User: The target is a response regulator from Flavobacteriales.

Target sequence: MKKILIIDDEVNLRETIAEMLIYVGYDVFLAQDGAEGLQKTKEIIPDIIICDVMMPNTDGYGFMEQHIISEYAHIPVLLLSAKVEQKDEEYGLSLGVKAYIRKPFTFKELVGKIELYLSTS

Starting minibinder: QKKSFKELAENFKEFRELMRDLRSSGDKEELKKKYPDVDFDDDNIEKLREYFAKVIEFKLQEIQANQ

Predicted starting complex, target first:
Amino acid sequence: MKKILIIDDEVNLRETIAEMLIYVGYDVFLAQDGAEGLQKTKEIIPDIIICDVMMPNTDGYGFMEQHIISEYAHIPVLLLSAKVEQKDEEYGLSLGVKAYIRKPFTFKELVGKIELYLSTS
Amino acid sequence: QKKSFKELAENFKEFRELMRDLRSSGDKEELKKKYPDVDFDDDNIEKLREYFAKVIEFKLQEIQANQ
């Protein structure tokens, strides 16, 4: 069973994403910000990470900055974002982000991206 | 006697627990004891899974629309 870590500070969205992914057969773990995300990555060693960009404390780019230099850098990361400017997208790609998922997204879009990058890791 | 899909969805927490138990359990007799008002016929269960997916999608869109 593939393991997914969801890093998002919005409780309702985080829980709803978790329920969708549990229903389709994933083992799902949660974190509320980038710092907890880094700790949970070490504890769980997920197969893929779904991380929101806008979070208090350590945001999605703060998470990626530490993730890419860690021993877990091989774990693919997808970022959730309401808006992606060209400069921010270029920076995320330079840090090794696999893809951006724009809000609002559908169930099919999220699962499709997860399946794509699980098969290429 | 048996609840409709709409009646099952009225309490989303309980509906979610049912769907998790359906996924994790191979013992229909244990499921029937825990959920006496659910029809565990294979065709009905498949339709229930499709319905649950639609409920989750609706909830996802509602949450995102309120942000």

All structures and binding outcomes here are computed predictions, not measurements.

What does Met19Ile/Ile56Thr do to the binder?

Expert: Predicted binding is about the same, so the starting design remains the running best. Position 19, in helix 2, still grazes target Tyr23, and position 56, in helix 4, still rests on target Met20. Target Glu19 trades a salt bridge with binder Arg20 for one with Lys59 and gains contact with binder Phe12.

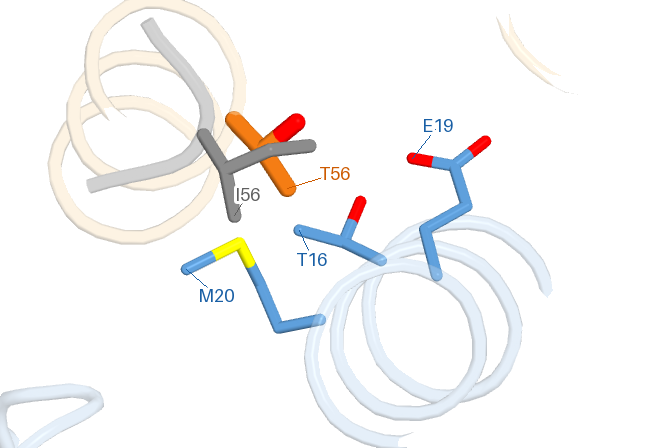
Ile56Thr near target Thr16, Glu19 and Met20, with the old side chain gray, the new one orange and target residues blue. Only one of the repeated predictions is pictured each time, with dashes for its possible hydrogen bonds; the discussion ignores those that don't recur across predictions.

User: What about Arg49Phe in helix 4?

Expert: It is computed to be neutral and is not kept. Phenylalanine lies against target Tyr23 as arginine does, though the backbone hydrogen bond to that residue disappears.

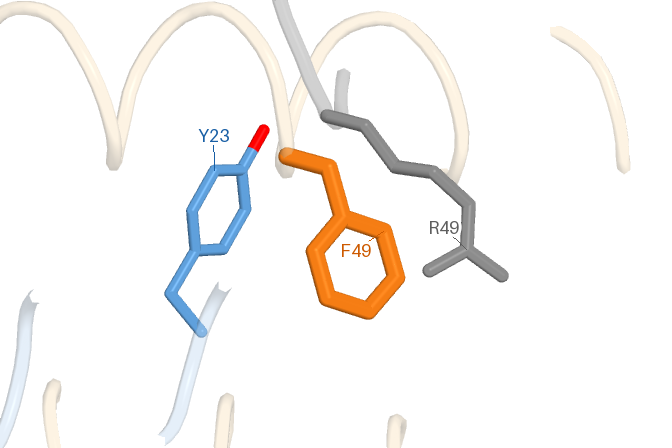
Arg49Phe beside target Tyr23.

User: And Lys59Tyr, further along that helix?

Expert: No real change in binding is expected, so lysine stays. Tyrosine packs against target Thr16, which lysine only brushes, but the extra contact apparently adds little.

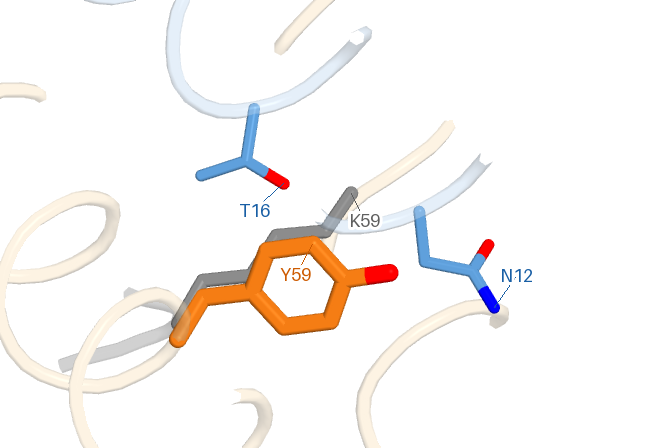
Lys59Tyr with target Asn12 and Thr16.

User: How does Lys59Ser compare?

Expert: This substitution is also computed to be neutral and is left out. The short serine has no lasting target contact, suggesting that lysine's light touch on target Thr16 contributes little.

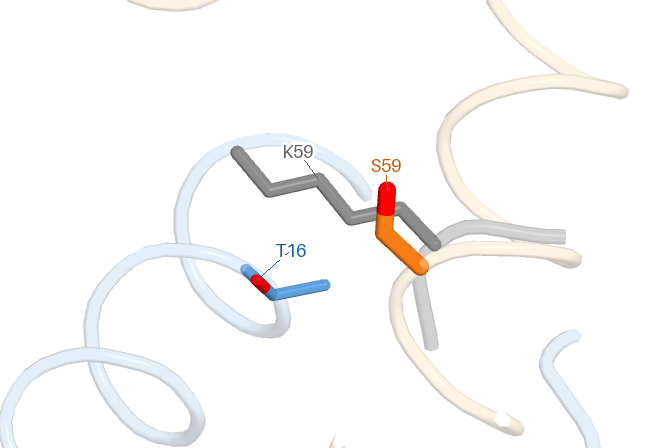
Lys59Ser near target Thr16.

User: What happens with Glu57Trp/Gln64Met?

Expert: The pair is predicted to destabilize the complex and is dropped. In the running best, these helix 4 residues hydrogen-bond to the target backbone, Glu57 at target Phe107 and Gln64 at target Phe105. Losing those bonds may matter, but the mutant cannot be placed reliably, so its contacts are unknown.

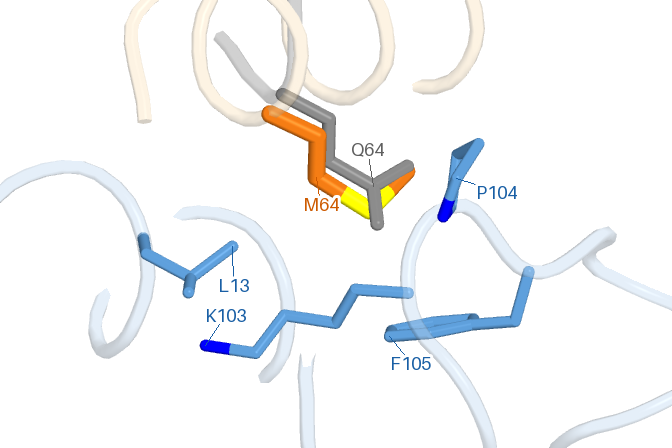
Gln64Met with target Leu13, Lys103, Pro104 and Phe105.

User: And Glu57Thr/Leu60Val?

Expert: This mutant is expected to be a much weaker binder and is discarded. Binder Leu60 normally nestles among target Thr16, Met20, Phe105 and Thr106. Both replacements are shorter and beta-branched, which could cost reach and helix stability, though there is no dependable pose to check.

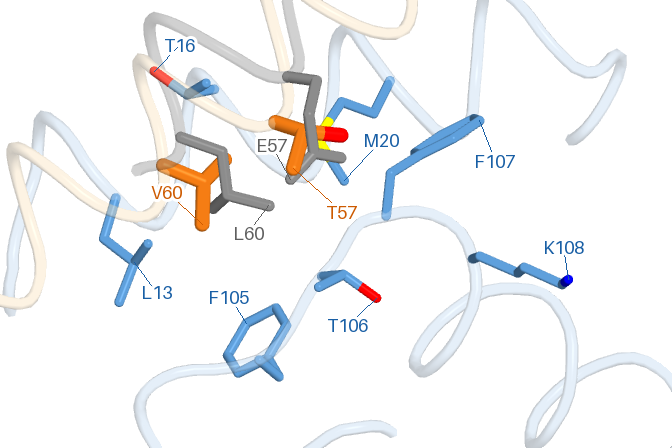
Glu57Thr/Leu60Val near target Thr16, Met20, Phe105, Thr106 and Phe107.

User: What does Ile56Asn/Glu57His do?

Expert: It is computed to be unfavorable, so neither substitution stays. The binder's placement becomes uncertain. Polar asparagine may suit target Met20 poorly, and histidine may lose the bond to the backbone of target Phe107.

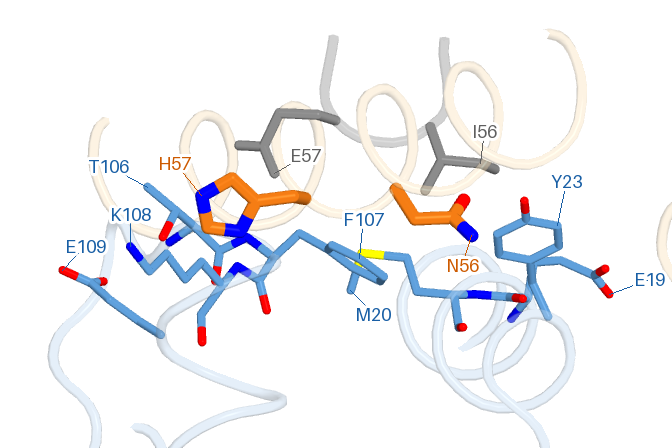
Ile56Asn/Glu57His overlaid on the earlier pose, near target Met20, Thr106 and Phe107.

User: What about Leu60Val alone?

Expert: A weaker binder is expected, and leucine stays. No trustworthy pose emerges, but valine plausibly underfills the space between target Met20 and Phe105. The penalty is smaller than for Glu57Thr/Leu60Val, suggesting that Glu57Thr adds harm there.

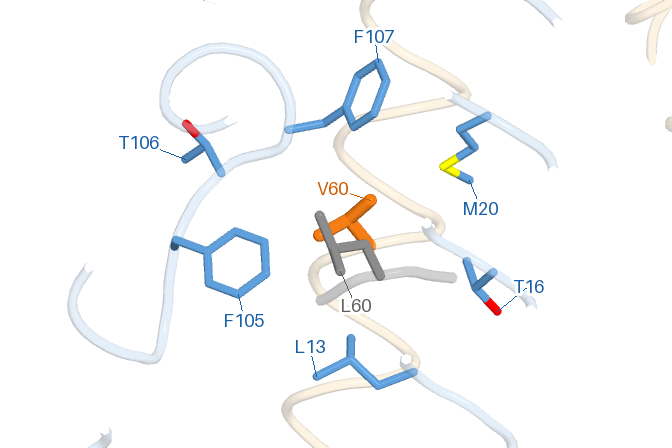
Leu60Val among target Thr16, Met20, Phe105 and Thr106.

User: How does Phe52Trp/Gln64Phe fare?

Expert: It is predicted to stabilize the complex greatly and becomes the running best. In helix 4, Phe52 leans on target Tyr23, whereas Trp52 reaches target Glu19. Phe64 gives up glutamine's hydrogen bond but keeps target Pro104 and Phe105 and adds Leu13 and Lys103. Binder Ile56 also gains target Phe107, and binder Lys59 settles on target Thr16. Burying more nonpolar surface probably helps, although neither substitution can be credited alone.

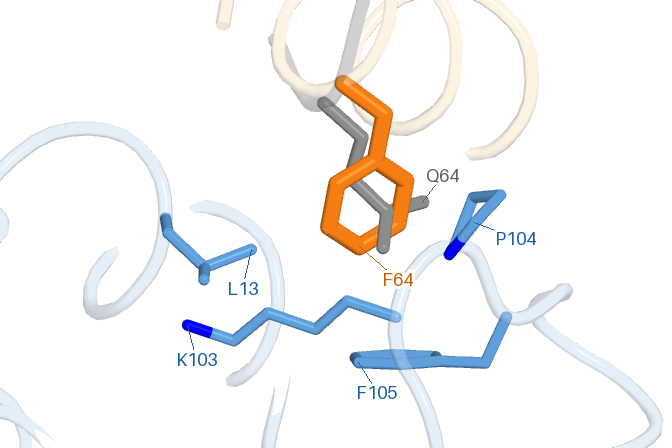
Gln64Phe with target Leu13, Lys103, Pro104 and Phe105.

User: From there, what about Arg20Tyr/Ile63Phe?

Expert: The combination is computed to be strongly unfavorable and is rejected. In helix 2, Tyr20 loses arginine's salt bridge to target Glu19 and finds no steady partner. In helix 4, Phe63 keeps target Asn12 and Leu13 but exchanges Thr16 for Glu10. Its bulk may displace binder Phe64, which loses target Leu13.

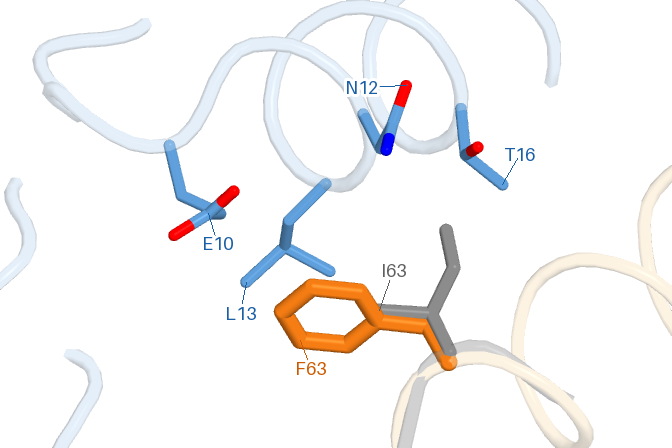
Ile63Phe with target Glu10, Asn12, Leu13 and Thr16.

User: And Arg23Lys/Ile56Arg?

Expert: A much weaker binder is expected, so the running best stands. At position 23, the hydrogen bond to the target backbone moves from Ile22 to Tyr23. Arg56 touches target Met20 and Tyr23 but loses Glu19 and Phe107, and neighboring contacts rearrange. A charge probably fits badly in this largely nonpolar patch.

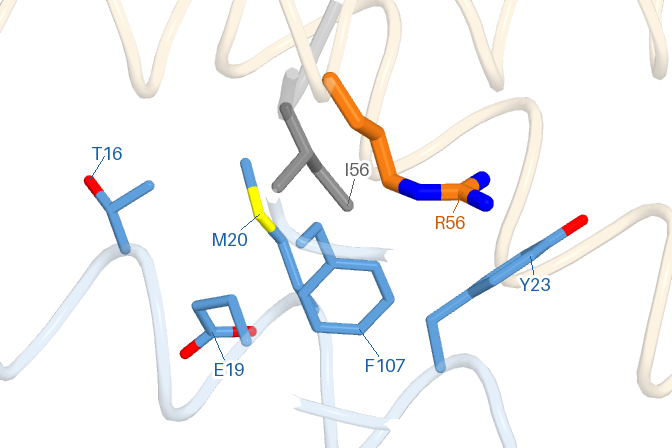
Ile56Arg near target Glu19, Met20, Tyr23 and Phe107.

User: What does Ile56Leu do?

Expert: It is computed to be favorable and joins the running best. Leucine meets the same target residues, Glu19, Met20 and Phe107, while binder Leu60 and Ile63 lose target Thr16. The contacts do not explain the gain; leucine's shape or greater helix preference might.

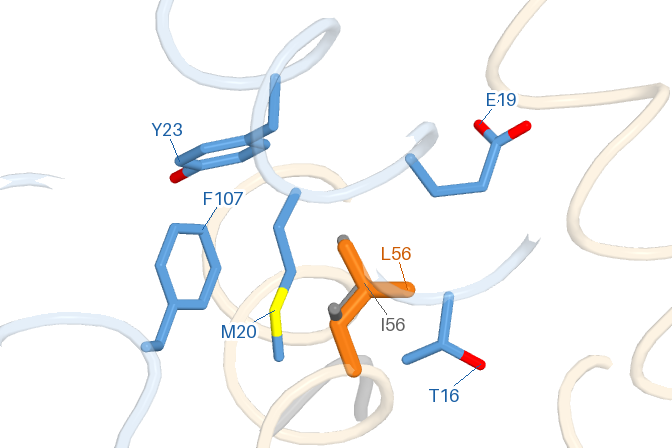
Ile56Leu near target Glu19, Met20 and Phe107.

User: How about Trp52Tyr/Lys59His?

Expert: This pair is predicted to destabilize the complex severely and is not kept. Tryptophan's packing on target Glu19 and Tyr23 gives way to a hydrogen bond with Glu19, and binder Leu56 loses target Phe107. His59 touches target Thr16 as lysine does. Losing the broad ring may be the cost, but its effect is not isolated.

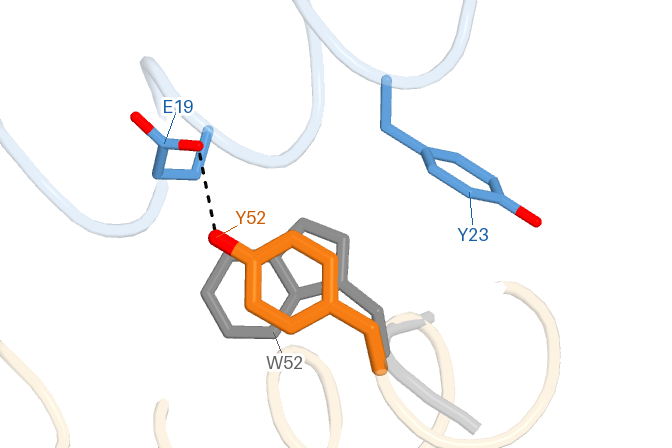
Trp52Tyr beside target Glu19 and Tyr23.

User: And Phe12Tyr/Lys59Arg?

Expert: The mutant is expected to be a stronger binder, and both substitutions carry forward. In helix 2, Tyr12 grazes target Thr16 and Glu19, where phenylalanine has no steady contact. Arg59 still lies on target Thr16 and adds hydrogen bonds to it and to target Asn12. Arginine's reach and multiple donors plausibly suit this polar patch, though Tyr12 may contribute.

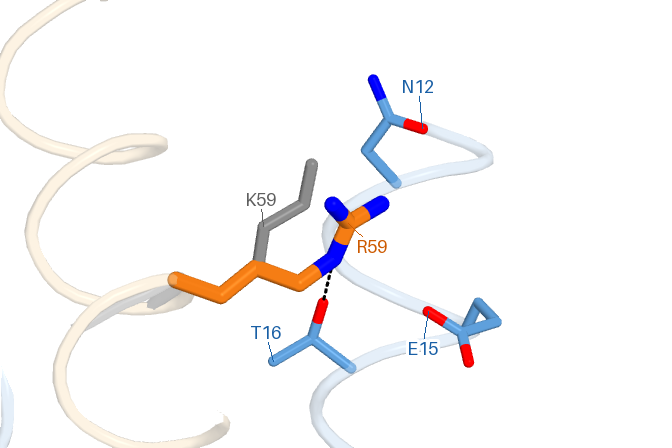
Lys59Arg with target Asn12, Glu15 and Thr16.

User: What happens with Arg20Leu/Arg23Ala?

Expert: It is computed to be unfavorable, so both arginines stay. Leu20 touches target Glu19 without pairing with its charge, and Ala23 loses the bond to the backbone of target Ile22, scarcely reaching that residue. A new salt bridge from binder Arg16 to target Glu19 apparently cannot compensate.

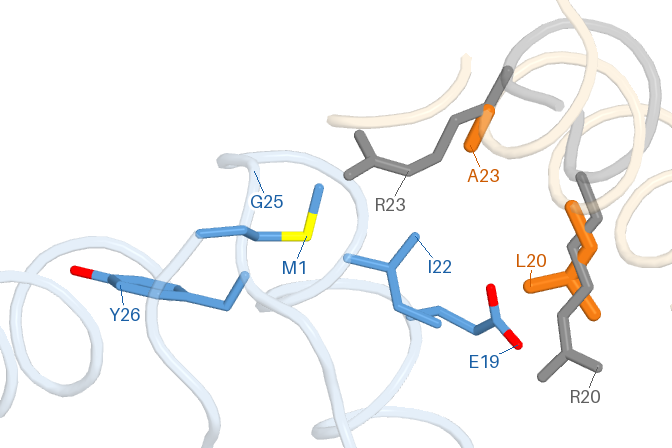
Arg20Leu/Arg23Ala near target Glu19, Ile22 and Gly25.

User: What about Glu14Ile/Tyr35His?

Expert: The pair is predicted to destabilize the complex and is set aside. Neither position 14 in helix 2 nor position 35 in a loop holds a target contact, before or after. Binder Arg23 loses its bond to target Ile22, but the cause of the penalty is unclear.

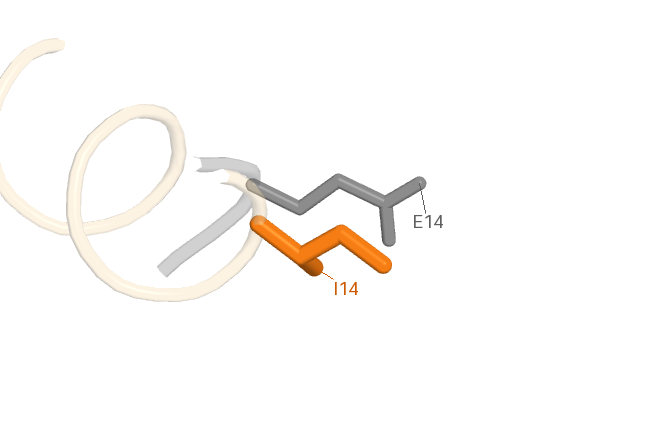
Glu14Ile, with no target residue close enough to draw.

User: And Tyr12Gly/Phe64Tyr?

Expert: This is expected to be a far weaker binder and is dropped. Without a reliable pose, explanations are tentative: glycine may loosen helix 2, and the added hydroxyl may sit poorly where Phe64 meets target Leu13, Pro104 and Phe105.

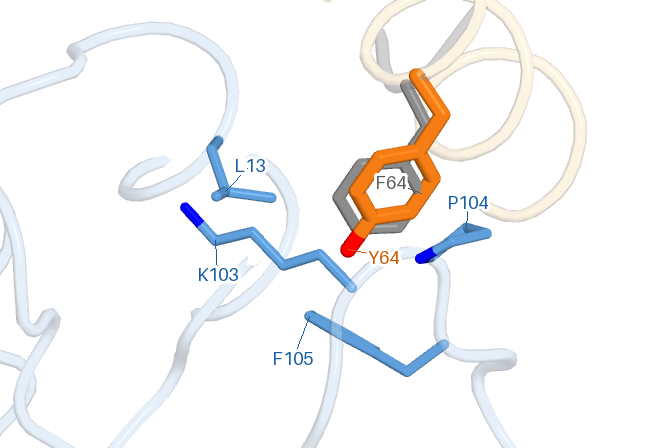
Phe64Tyr with target Leu13, Lys103, Pro104 and Phe105.

User: What does Tyr35His do alone?

Expert: Predicted binding is essentially unchanged, and tyrosine stays. Position 35 still has no steady target contact, and binder Arg23 again loses its hydrogen bond. That points to Glu14Ile, rather than the lost bond, in the earlier pair's penalty, perhaps through the binder's own fold.

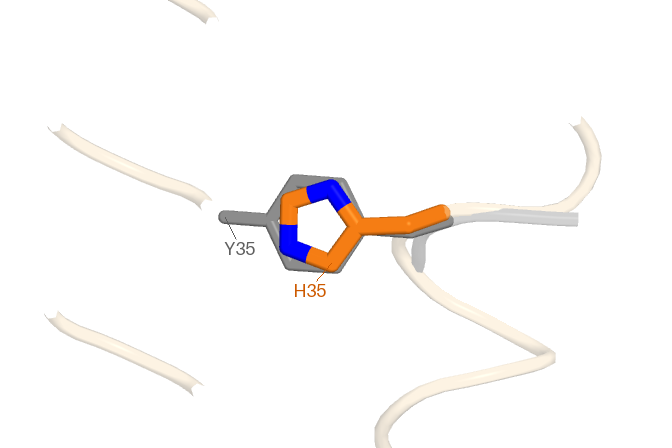
Tyr35His, with no target residue close enough to draw.

User: How does Ala53Val/Leu56Met fare?

Expert: It is computed to be unfavorable and is not adopted. Val53 keeps target Tyr23 and adds Phe107, while Met56 trades target Phe107 for Tyr23. Binder Arg23 also stops packing against target Ile22. The rearranged side chains may fit this patch less snugly.

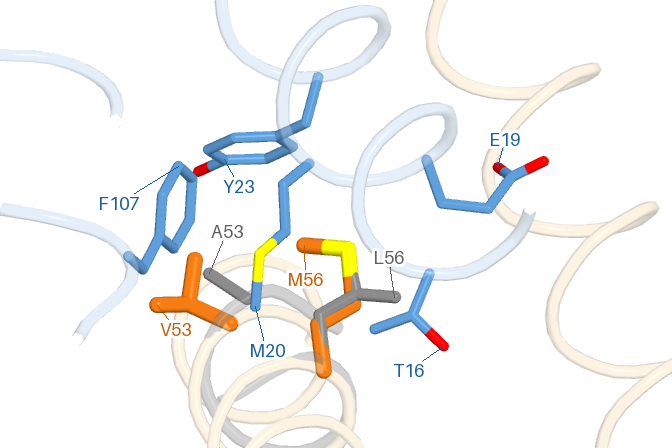
Ala53Val/Leu56Met among target Glu19, Met20, Tyr23 and Phe107.

User: Which design is best overall?

Expert: The one carrying Phe12Tyr/Phe52Trp/Ile56Leu/Lys59Arg/Gln64Phe. It is expected to be a much stronger binder than the start, with a confidently modelled interface.

Final sequence: QKKSFKELAENYKEFRELMRDLRSSGDKEELKKKYPDVDFDDDNIEKLREYWAKVLEFRLQEIFANQ

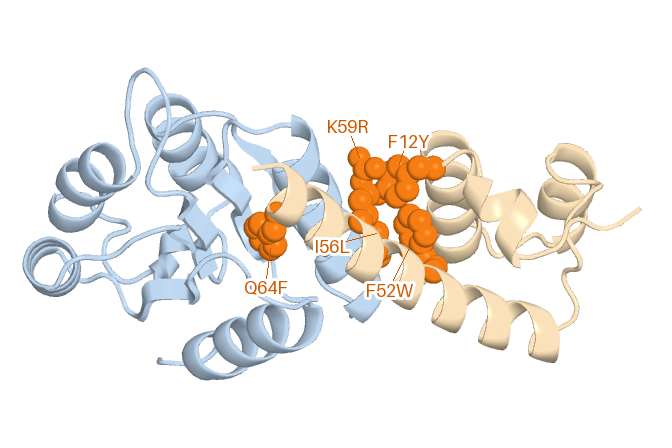
The final complex, with the target pale blue, the binder pale orange and side chains that differ from the start as orange spheres.

User: What does this target want from a binder?

Expert: The predictions favor a nonpolar face on binder helix 4: Trp52 over target Glu19 and Tyr23, a small Ala53 beside it, Leu56 against target Met20 and Phe107, Leu60 against target Met20 and Phe105, and Ile63 and Phe64 around target Leu13.

Around that face, they favor long polar side chains. Binder Arg16 and Arg20 pair with target Glu15 and Glu19, binder Arg59 bonds to target Asn12 and Thr16, and binder Arg23, Glu57 and Gln61 bond to the target backbone.

The clearest thing to avoid is valine at binder position 60. On evidence from paired substitutions only, the predictions also disfavor a charge at 56, tyrosine at 52 or 64, extra bulk at 53 or 63, and replacing binder Glu14, Arg20, Arg23 or Glu57.